User: The target is a NUDIX domain-containing protein from Actinomycetota: MHDNTSLHQVMQFLKVHHPVDAREKDSLQQFLEVVPTLVDPCSEEADIRHVTVSAIVVSDEGDAVVLHLHKRLNMWLQPGGHIDVGEDIVAAALREAHEETGLPVRHEREGGVFVHLDVHPGPRGHTHFDVRFVVRAPKVTPTPGVGESPEVRWFSWDEAQAMADAGLIGALQATRSLLGMN

The starting minibinder has 64 residues: MKVPIPDEAYKLADKVYDKLKELYQAGILTLDEAFLKANAFYEAAKKKYGKEGAKQLYDAWFNQ

The predicted pose of the binder on its target:
Amino acid sequence: MHDNTSLHQVMQFLKVHHPVDAREKDSLQQFLEVVPTLVDPCSEEADIRHVTVSAIVVSDEGDAVVLHLHKRLNMWLQPGGHIDVGEDIVAAALREAHEETGLPVRHEREGGVFVHLDVHPGPRGHTHFDVRFVVRAPKVTPTPGVGESPEVRWFSWDEAQAMADAGLIGALQATRSLLGMN
Amino acid sequence: MKVPIPDEAYKLADKVYDKLKELYQAGILTLDEAFLKANAFYEAAKKKYGKEGAKQLYDAWFNQ
Repeated sequence: MHDNTSLHQVMQFLKVHHPVDAREKDSLQQFLEVVPTLVDPCSEEADIRHVTVSAIVVSDEGDAVVLHLHKRLNMWLQPGGHIDVGEDIVAAALREAHEETGLPVRHEREGGVFVHLDVHPGPRGHTHFDVRFVVRAPKVTPTPGVGESPEVRWFSWDEAQAMADAGLIGALQATRSLLGMN
Repeated sequence: MKVPIPDEAYKLADKVYDKLKELYQAGILTLDEAFLKANAFYEAAKKKYGKEGAKQLYDAWFNQ
């Protein structure tokens, strides 16, 4: 059994993390209160409240972001999903991004680039404690994997922010700030 | 193996989940509000048909 070392490191960082908006502030409080109480925080099977991951896929030049269309919800969302058994959350973010976009995604540093978190209800009574990382890829045509949404596109930042719901808008804002401070 | 569930339950689940999606798409509910209401229905289905039955009803709607 491998502990999720990256989740532990993120949880330590969250103690000094400055949320981008009121929604992330509320989510941060829930992360700090709930996640340490979970026996197996990355397991959907262990608890209906569990950690998930997302990737903010940014073009190499920093001028675009990838979203995919969730046809059932009719929303453009960031790539993401559940963490596989024994999988580190940093690895999971990259795997989900690659599966859903087909792009040669990468983390820019060991341990990934954490940017944002969000606590939201999911289907079937679940609560997702979503940890969000920035990953990079060349701005080429996405080729999503078999079984994934076929509608995956690059958007300019303004386009993405116009479409984003309350759960995504803060991540986009935090990512733009991060990139502008480099 | 599937849980035996009457056709009326499937029709009700379709109506509930479709209505919540419609309300979300019309801007009447936020996404979080729509999920919370859908989950209240899911909990009622769990009490009546068990965890596997509720999942069966949801998945049948979701995969249409």

Where do they meet?

Model: The binder's three helices face two target stretches, H70 to M75 and P121 to G125, along with the target's R23. All structures and outcomes here are computed predictions, not measurements.

User: The binder's D32 forms a salt bridge with target R23 and touches P121, while its N39 hydrogen-bonds to the target backbone at G122, R124 and G125. With D32R+N39D, would the complex be more or less stable?

Model: Far less stable, by prediction. No reliable pose emerges, so contacts cannot explain it. Arginine may repel R23, but the two replacements cannot be separated.

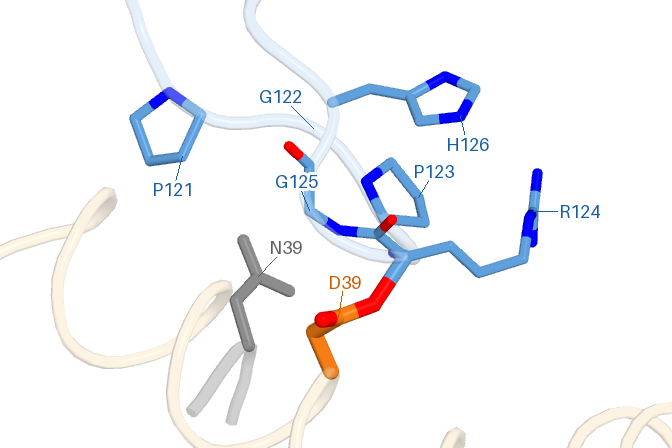
N39D beside target P121 to H126, with the old side chain gray, the new one orange and target residues blue. The close-ups each come from a single predicted structure, whose polar contacts are dashed; the text counts only contacts that most of the models share.

User: Binder Q25 grazes target L73 and N74. Is binding better after Q25H, or not?

Model: Better, yes, as modelled, and this mutant becomes the incumbent. H25 hydrogen-bonds to the backbone of L73 and rests against N74, probably securing a loose edge. Binder L31 also reaches target D165.

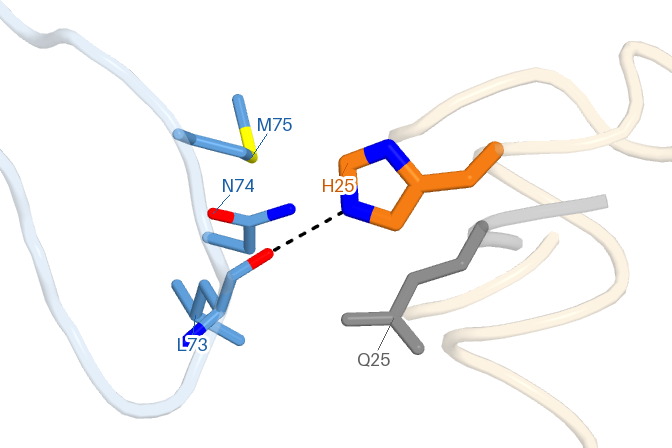
Q25H beside target L73, N74 and M75.

User: Binder Y42 lies against target R124, and binder F62 against H70 and R72. Should Y42E+F62T be considered a downgrade from the incumbent?

Model: Yes, a large predicted downgrade, with no dependable placement of the binder. Removing two aromatic rings together may cost too much contact surface.

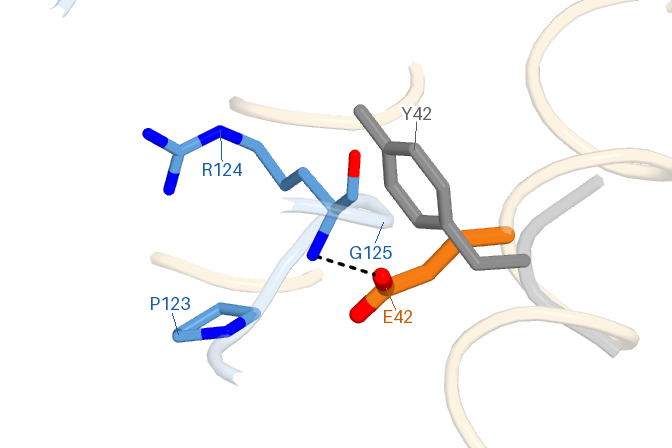
Y42E beside target P123, R124 and G125.

User: Binder K21 touches target L73 and hydrogen-bonds to the backbone of R72, close to that arginine's positive charge. After K21V, does the binder attach better?

Model: Yes, it is predicted to attach better, and K21V is kept. Valine retains the L73 contact, and binder Q64 gains a backbone hydrogen bond to target K71. Relief from charge repulsion probably outweighs the lost bond.

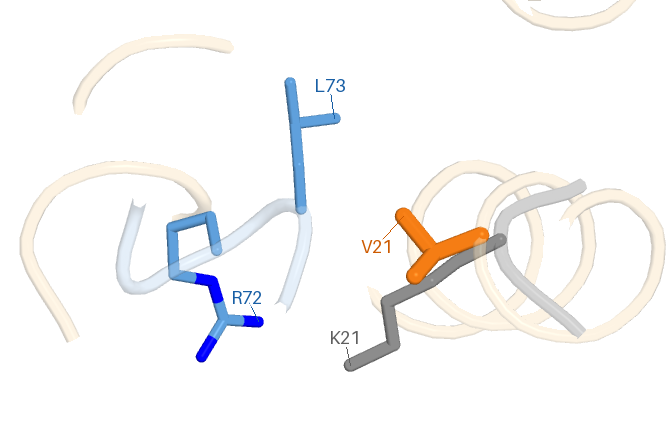
K21V beside target R72 and L73.

User: Binder D32 pairs with target R23 and touches P121. Would D32L make the complex more or less stable?

Model: Much less stable in the model. Leucine loses the salt bridge and hardly reaches P121. Binder Y24 and L31 also lose target M75, and L31 loses D165, suggesting that the charge pair helps seat the neighbouring surface.

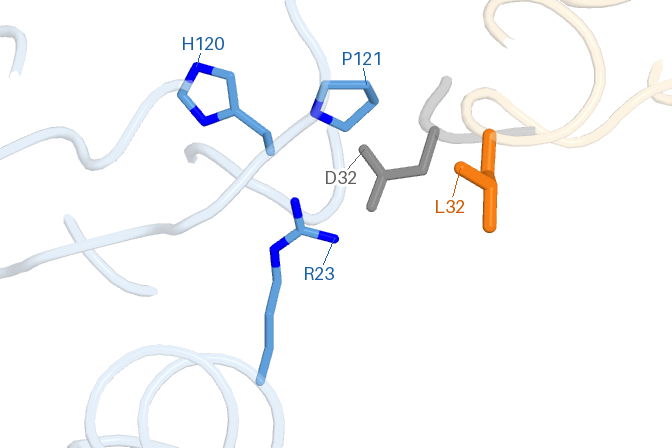
D32L beside target R23, H120 and P121.

User: Binder K55 only brushes target R124. Is binding better after K55Q, or not?

Model: Not better; predicted binding is about unchanged, so K55 stays. Glutamine settles against R124, but that neutral contact apparently adds little.

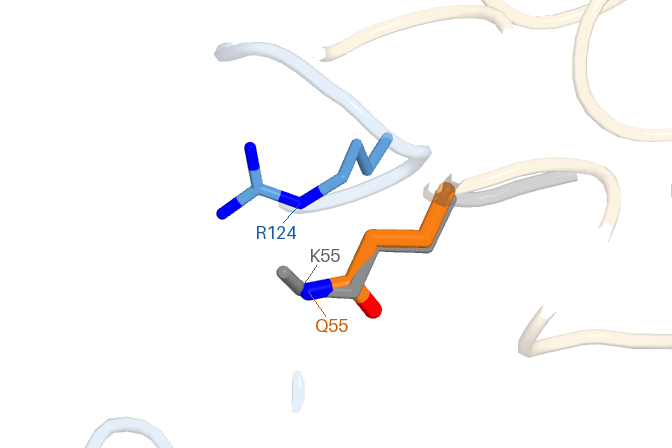
K55Q beside target R124.

User: Binder V21 touches target L73, while binder W61 lies against R72 and makes a backbone hydrogen bond with it. Is V21M+W61Y a downgrade?

Model: Yes, a steep one by prediction. Both new residues keep those contacts, and binder D14 and D59 gain salt bridges to target R72 and R124. However, binder F35 loses L73 and P123, and binder F62 loses H70. Disturbed packing may outweigh the new charge pairs, and either replacement could be responsible.

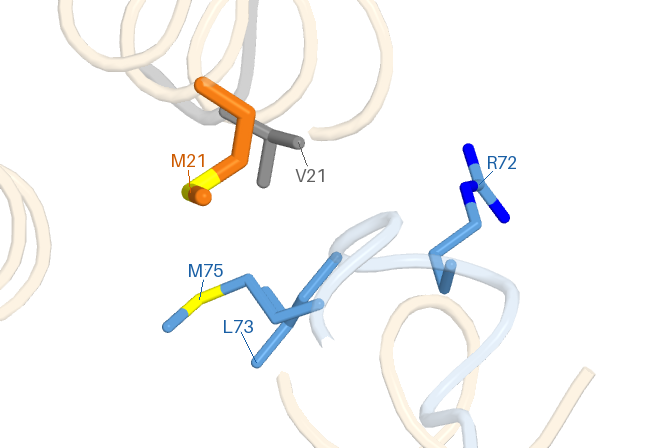
V21M beside target R72, L73 and M75.

User: Binder N39 bonds to the target backbone at G122, R124 and G125, and rests on G125. Does the binder attach better after N39E?

Model: No, it is expected to attach about as before, and N39 stays. Glutamate keeps the G125 contact without the hydrogen bonds. Elsewhere, binder D59 pairs with target R124, F62 reaches target L73, and Q64 trades its bond to target K71 for contact with R72. These shifts may compensate.

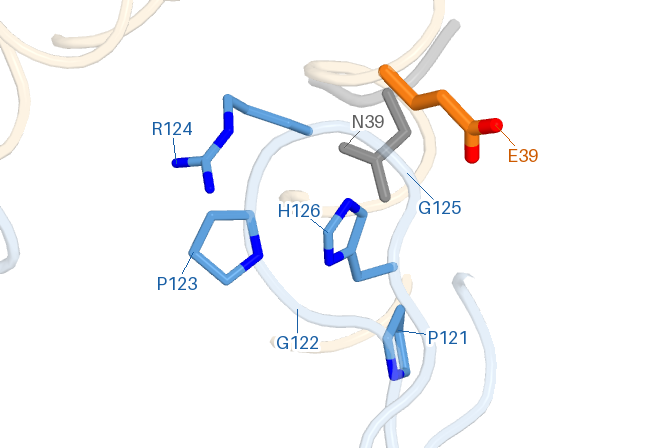
N39E beside target P121 to H126.

User: Binder Y42 leans on target R124. With Y42F, would the complex be more or less stable?

Model: About equally stable, as computed, so the incumbent stands. Phenylalanine also leans on R124, suggesting that the ring supplies the contact and the hydroxyl matters little.

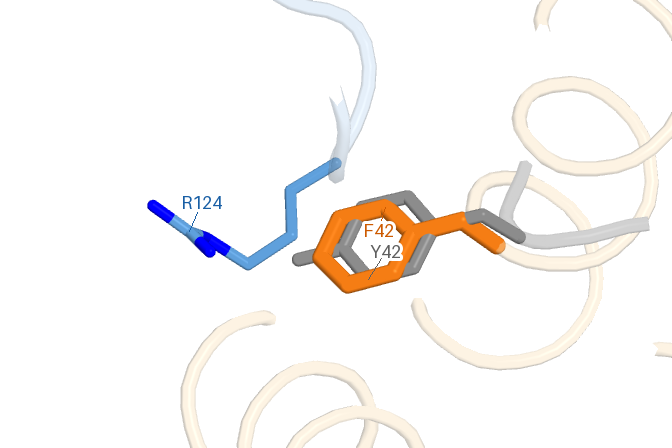
Y42F beside target R124.

User: Binder F62 sits against target H70 and R72. Is binding better after F62Q, or not?

Model: Better, yes, in the prediction, and F62Q joins the incumbent. Glutamine only skims those two residues, so the contacts do not explain the gain.

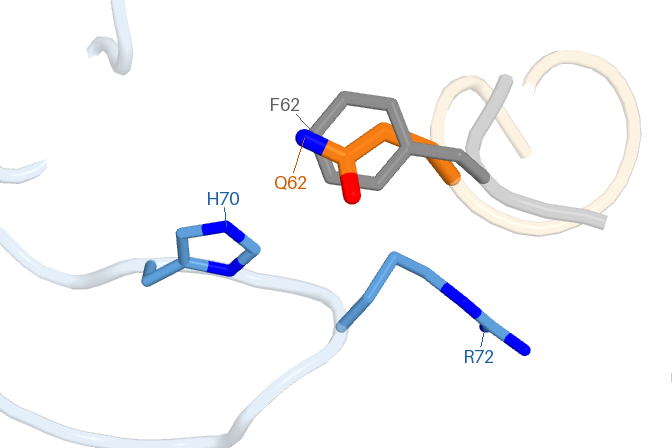
F62Q beside target H70 and R72.

User: Binder N39 still bonds to the target backbone at G122, R124 and G125. Should N39V count as a downgrade?

Model: Yes, a large predicted downgrade. Valine touches G125 without those bonds, and binder Y58 loses target R124. Since glutamate gives up the same bonds with little effect, the cause may be valine's nonpolar, beta-branched side chain, which suits neither a polar backbone surface nor a helix especially well.

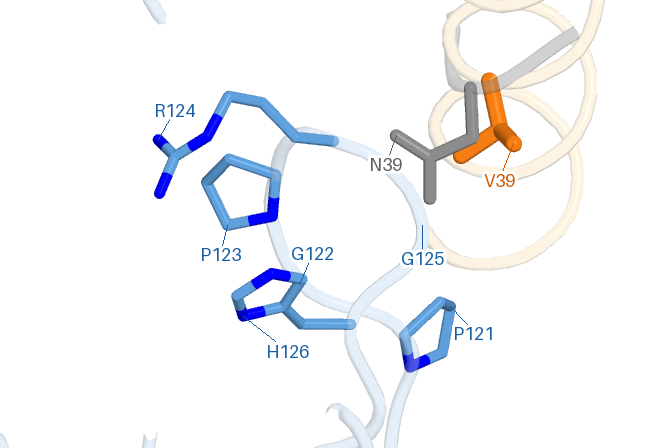
N39V beside target P121 to H126.

User: Binder F35 covers target L73, P121, G122 and P123, while binder Q62 skims H70 and R72. After F35V+Q62L, does the binder attach better?

Model: No, about as before in the model, and this mutant is set aside. V35 reaches only P121 and G122, while L62 rests against R72. A loss at one position might offset a gain at the other, but neither is isolated.

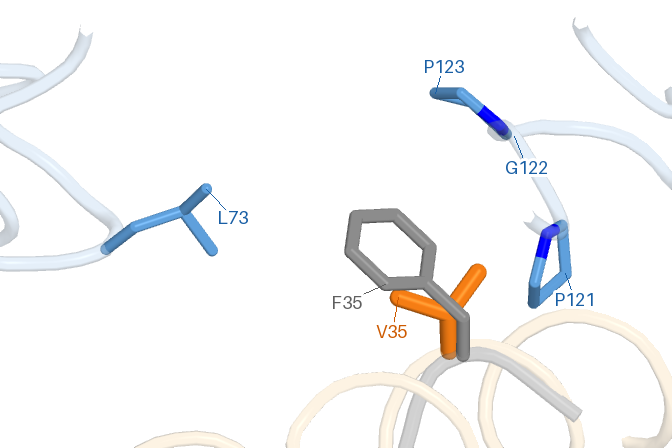
F35V beside target L73, P121, G122 and P123.

User: The incumbent retains N39's bonds to the target backbone and Q62's faint contact with target H70 and R72. Would N39W+Q62T make the complex more or less stable?

Model: Less stable, as modelled. Tryptophan touches G125 but loses the hydrogen bonds, and threonine scarcely reaches R72. A bulky ring may fit this turn poorly, though threonine could share the blame.

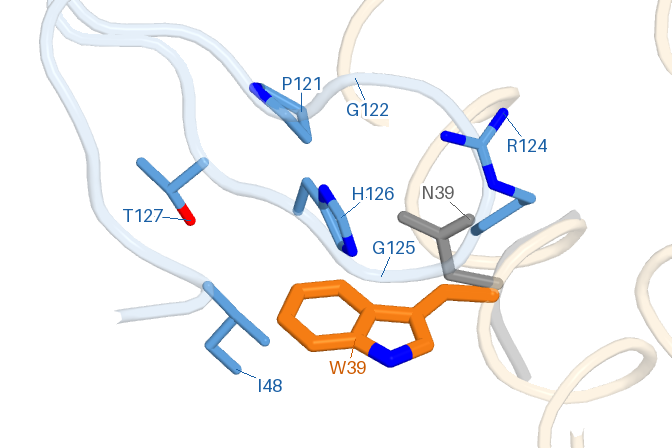
N39W beside target I48, P121, G122 and R124 to T127.

User: Binder F35 spans target L73 and P121 to P123, and binder Q64 has a backbone hydrogen bond to K71. Is binding better after F35R+Q64V, or not?

Model: No, it is predicted to be far worse. R35 touches target H120 and P121 and bonds to the backbone of P121, but gives up L73, G122 and P123. V64 loses the K71 bond and merely grazes R72, while binder K55 gains contact with target R124. Placing another positive charge at an arginine-rich site may be costly, though either replacement could contribute.

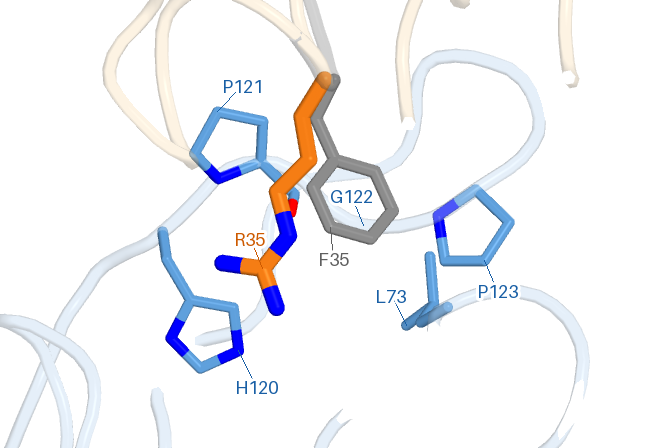
F35R beside target L73 and H120 to P123.

User: Binder K55 barely reaches target R124, and binder Q62 brushes H70 and R72. Should K55D+Q62L be considered a downgrade?

Model: No, a predicted upgrade, and both replacements are kept. Binder D55 and D59 each form a salt bridge with R124, and L62 lies against R72. Charge complementarity plausibly helps, given that neutral glutamine at 55 changes little, but the credit belongs to the pair.

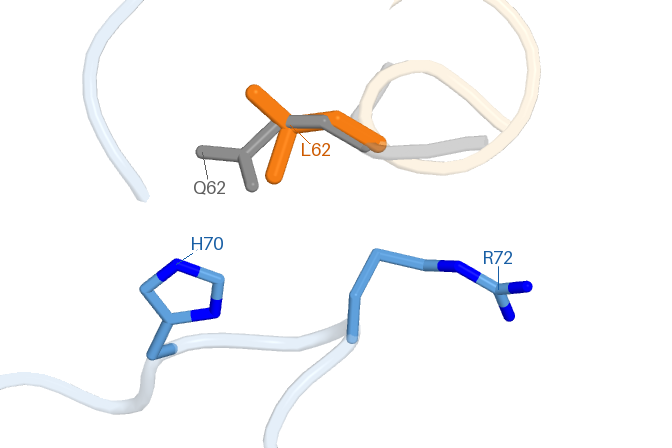
Q62L beside target H70 and R72.

User: Which design is best overall?

Model: The mutant carrying K21V+Q25H+K55D+F62L, which has a confidently modelled interface and is predicted to bind far better than the start: MKVPIPDEAYKLADKVYDKLVELYHAGILTLDEAFLKANAFYEAAKKKYGKEGADQLYDAWLNQ

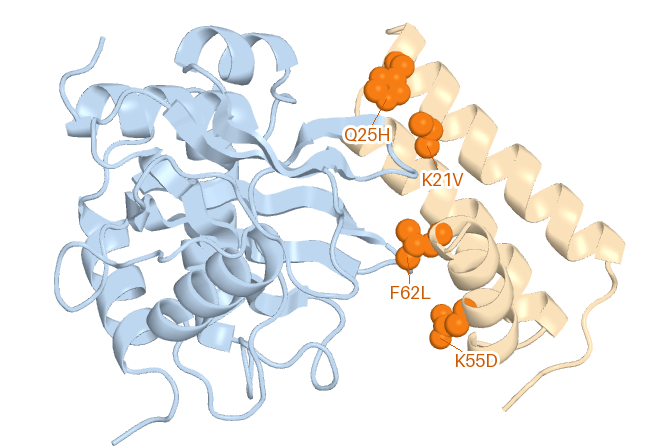
The whole final complex, with the target pale blue, the binder pale orange and side chains that differ from the start as orange spheres.

User: What does this target want from a binder?

Model: The predictions favor acidic side chains facing its arginines: binder D32 at R23, D18 at R72, and D55 and D59 at R124. Of these, only D32 is supported by a single replacement that removes the charge.

Around those pairs they favor nonpolar packing: binder V21 on target L73, Y24 and L31 on M75, F35 and L36 on the stretch beginning at P121, W61 and L62 on R72, and Y58 and either tyrosine or phenylalanine at 42 on R124. Position 62 needs no ring, since glutamine outranks phenylalanine there. Polar binder residues meet the target backbone, with histidine at 25 and asparagine at 39, where glutamate is also tolerated.

The predictions argue against lysine at 21, losing the acid at 32 and valine at 39. Less certainly, because the evidence comes from paired replacements, they disfavor arginine at 32 or 35, tryptophan at 39, and the combinations Y42E+F62T and V21M+W61Y.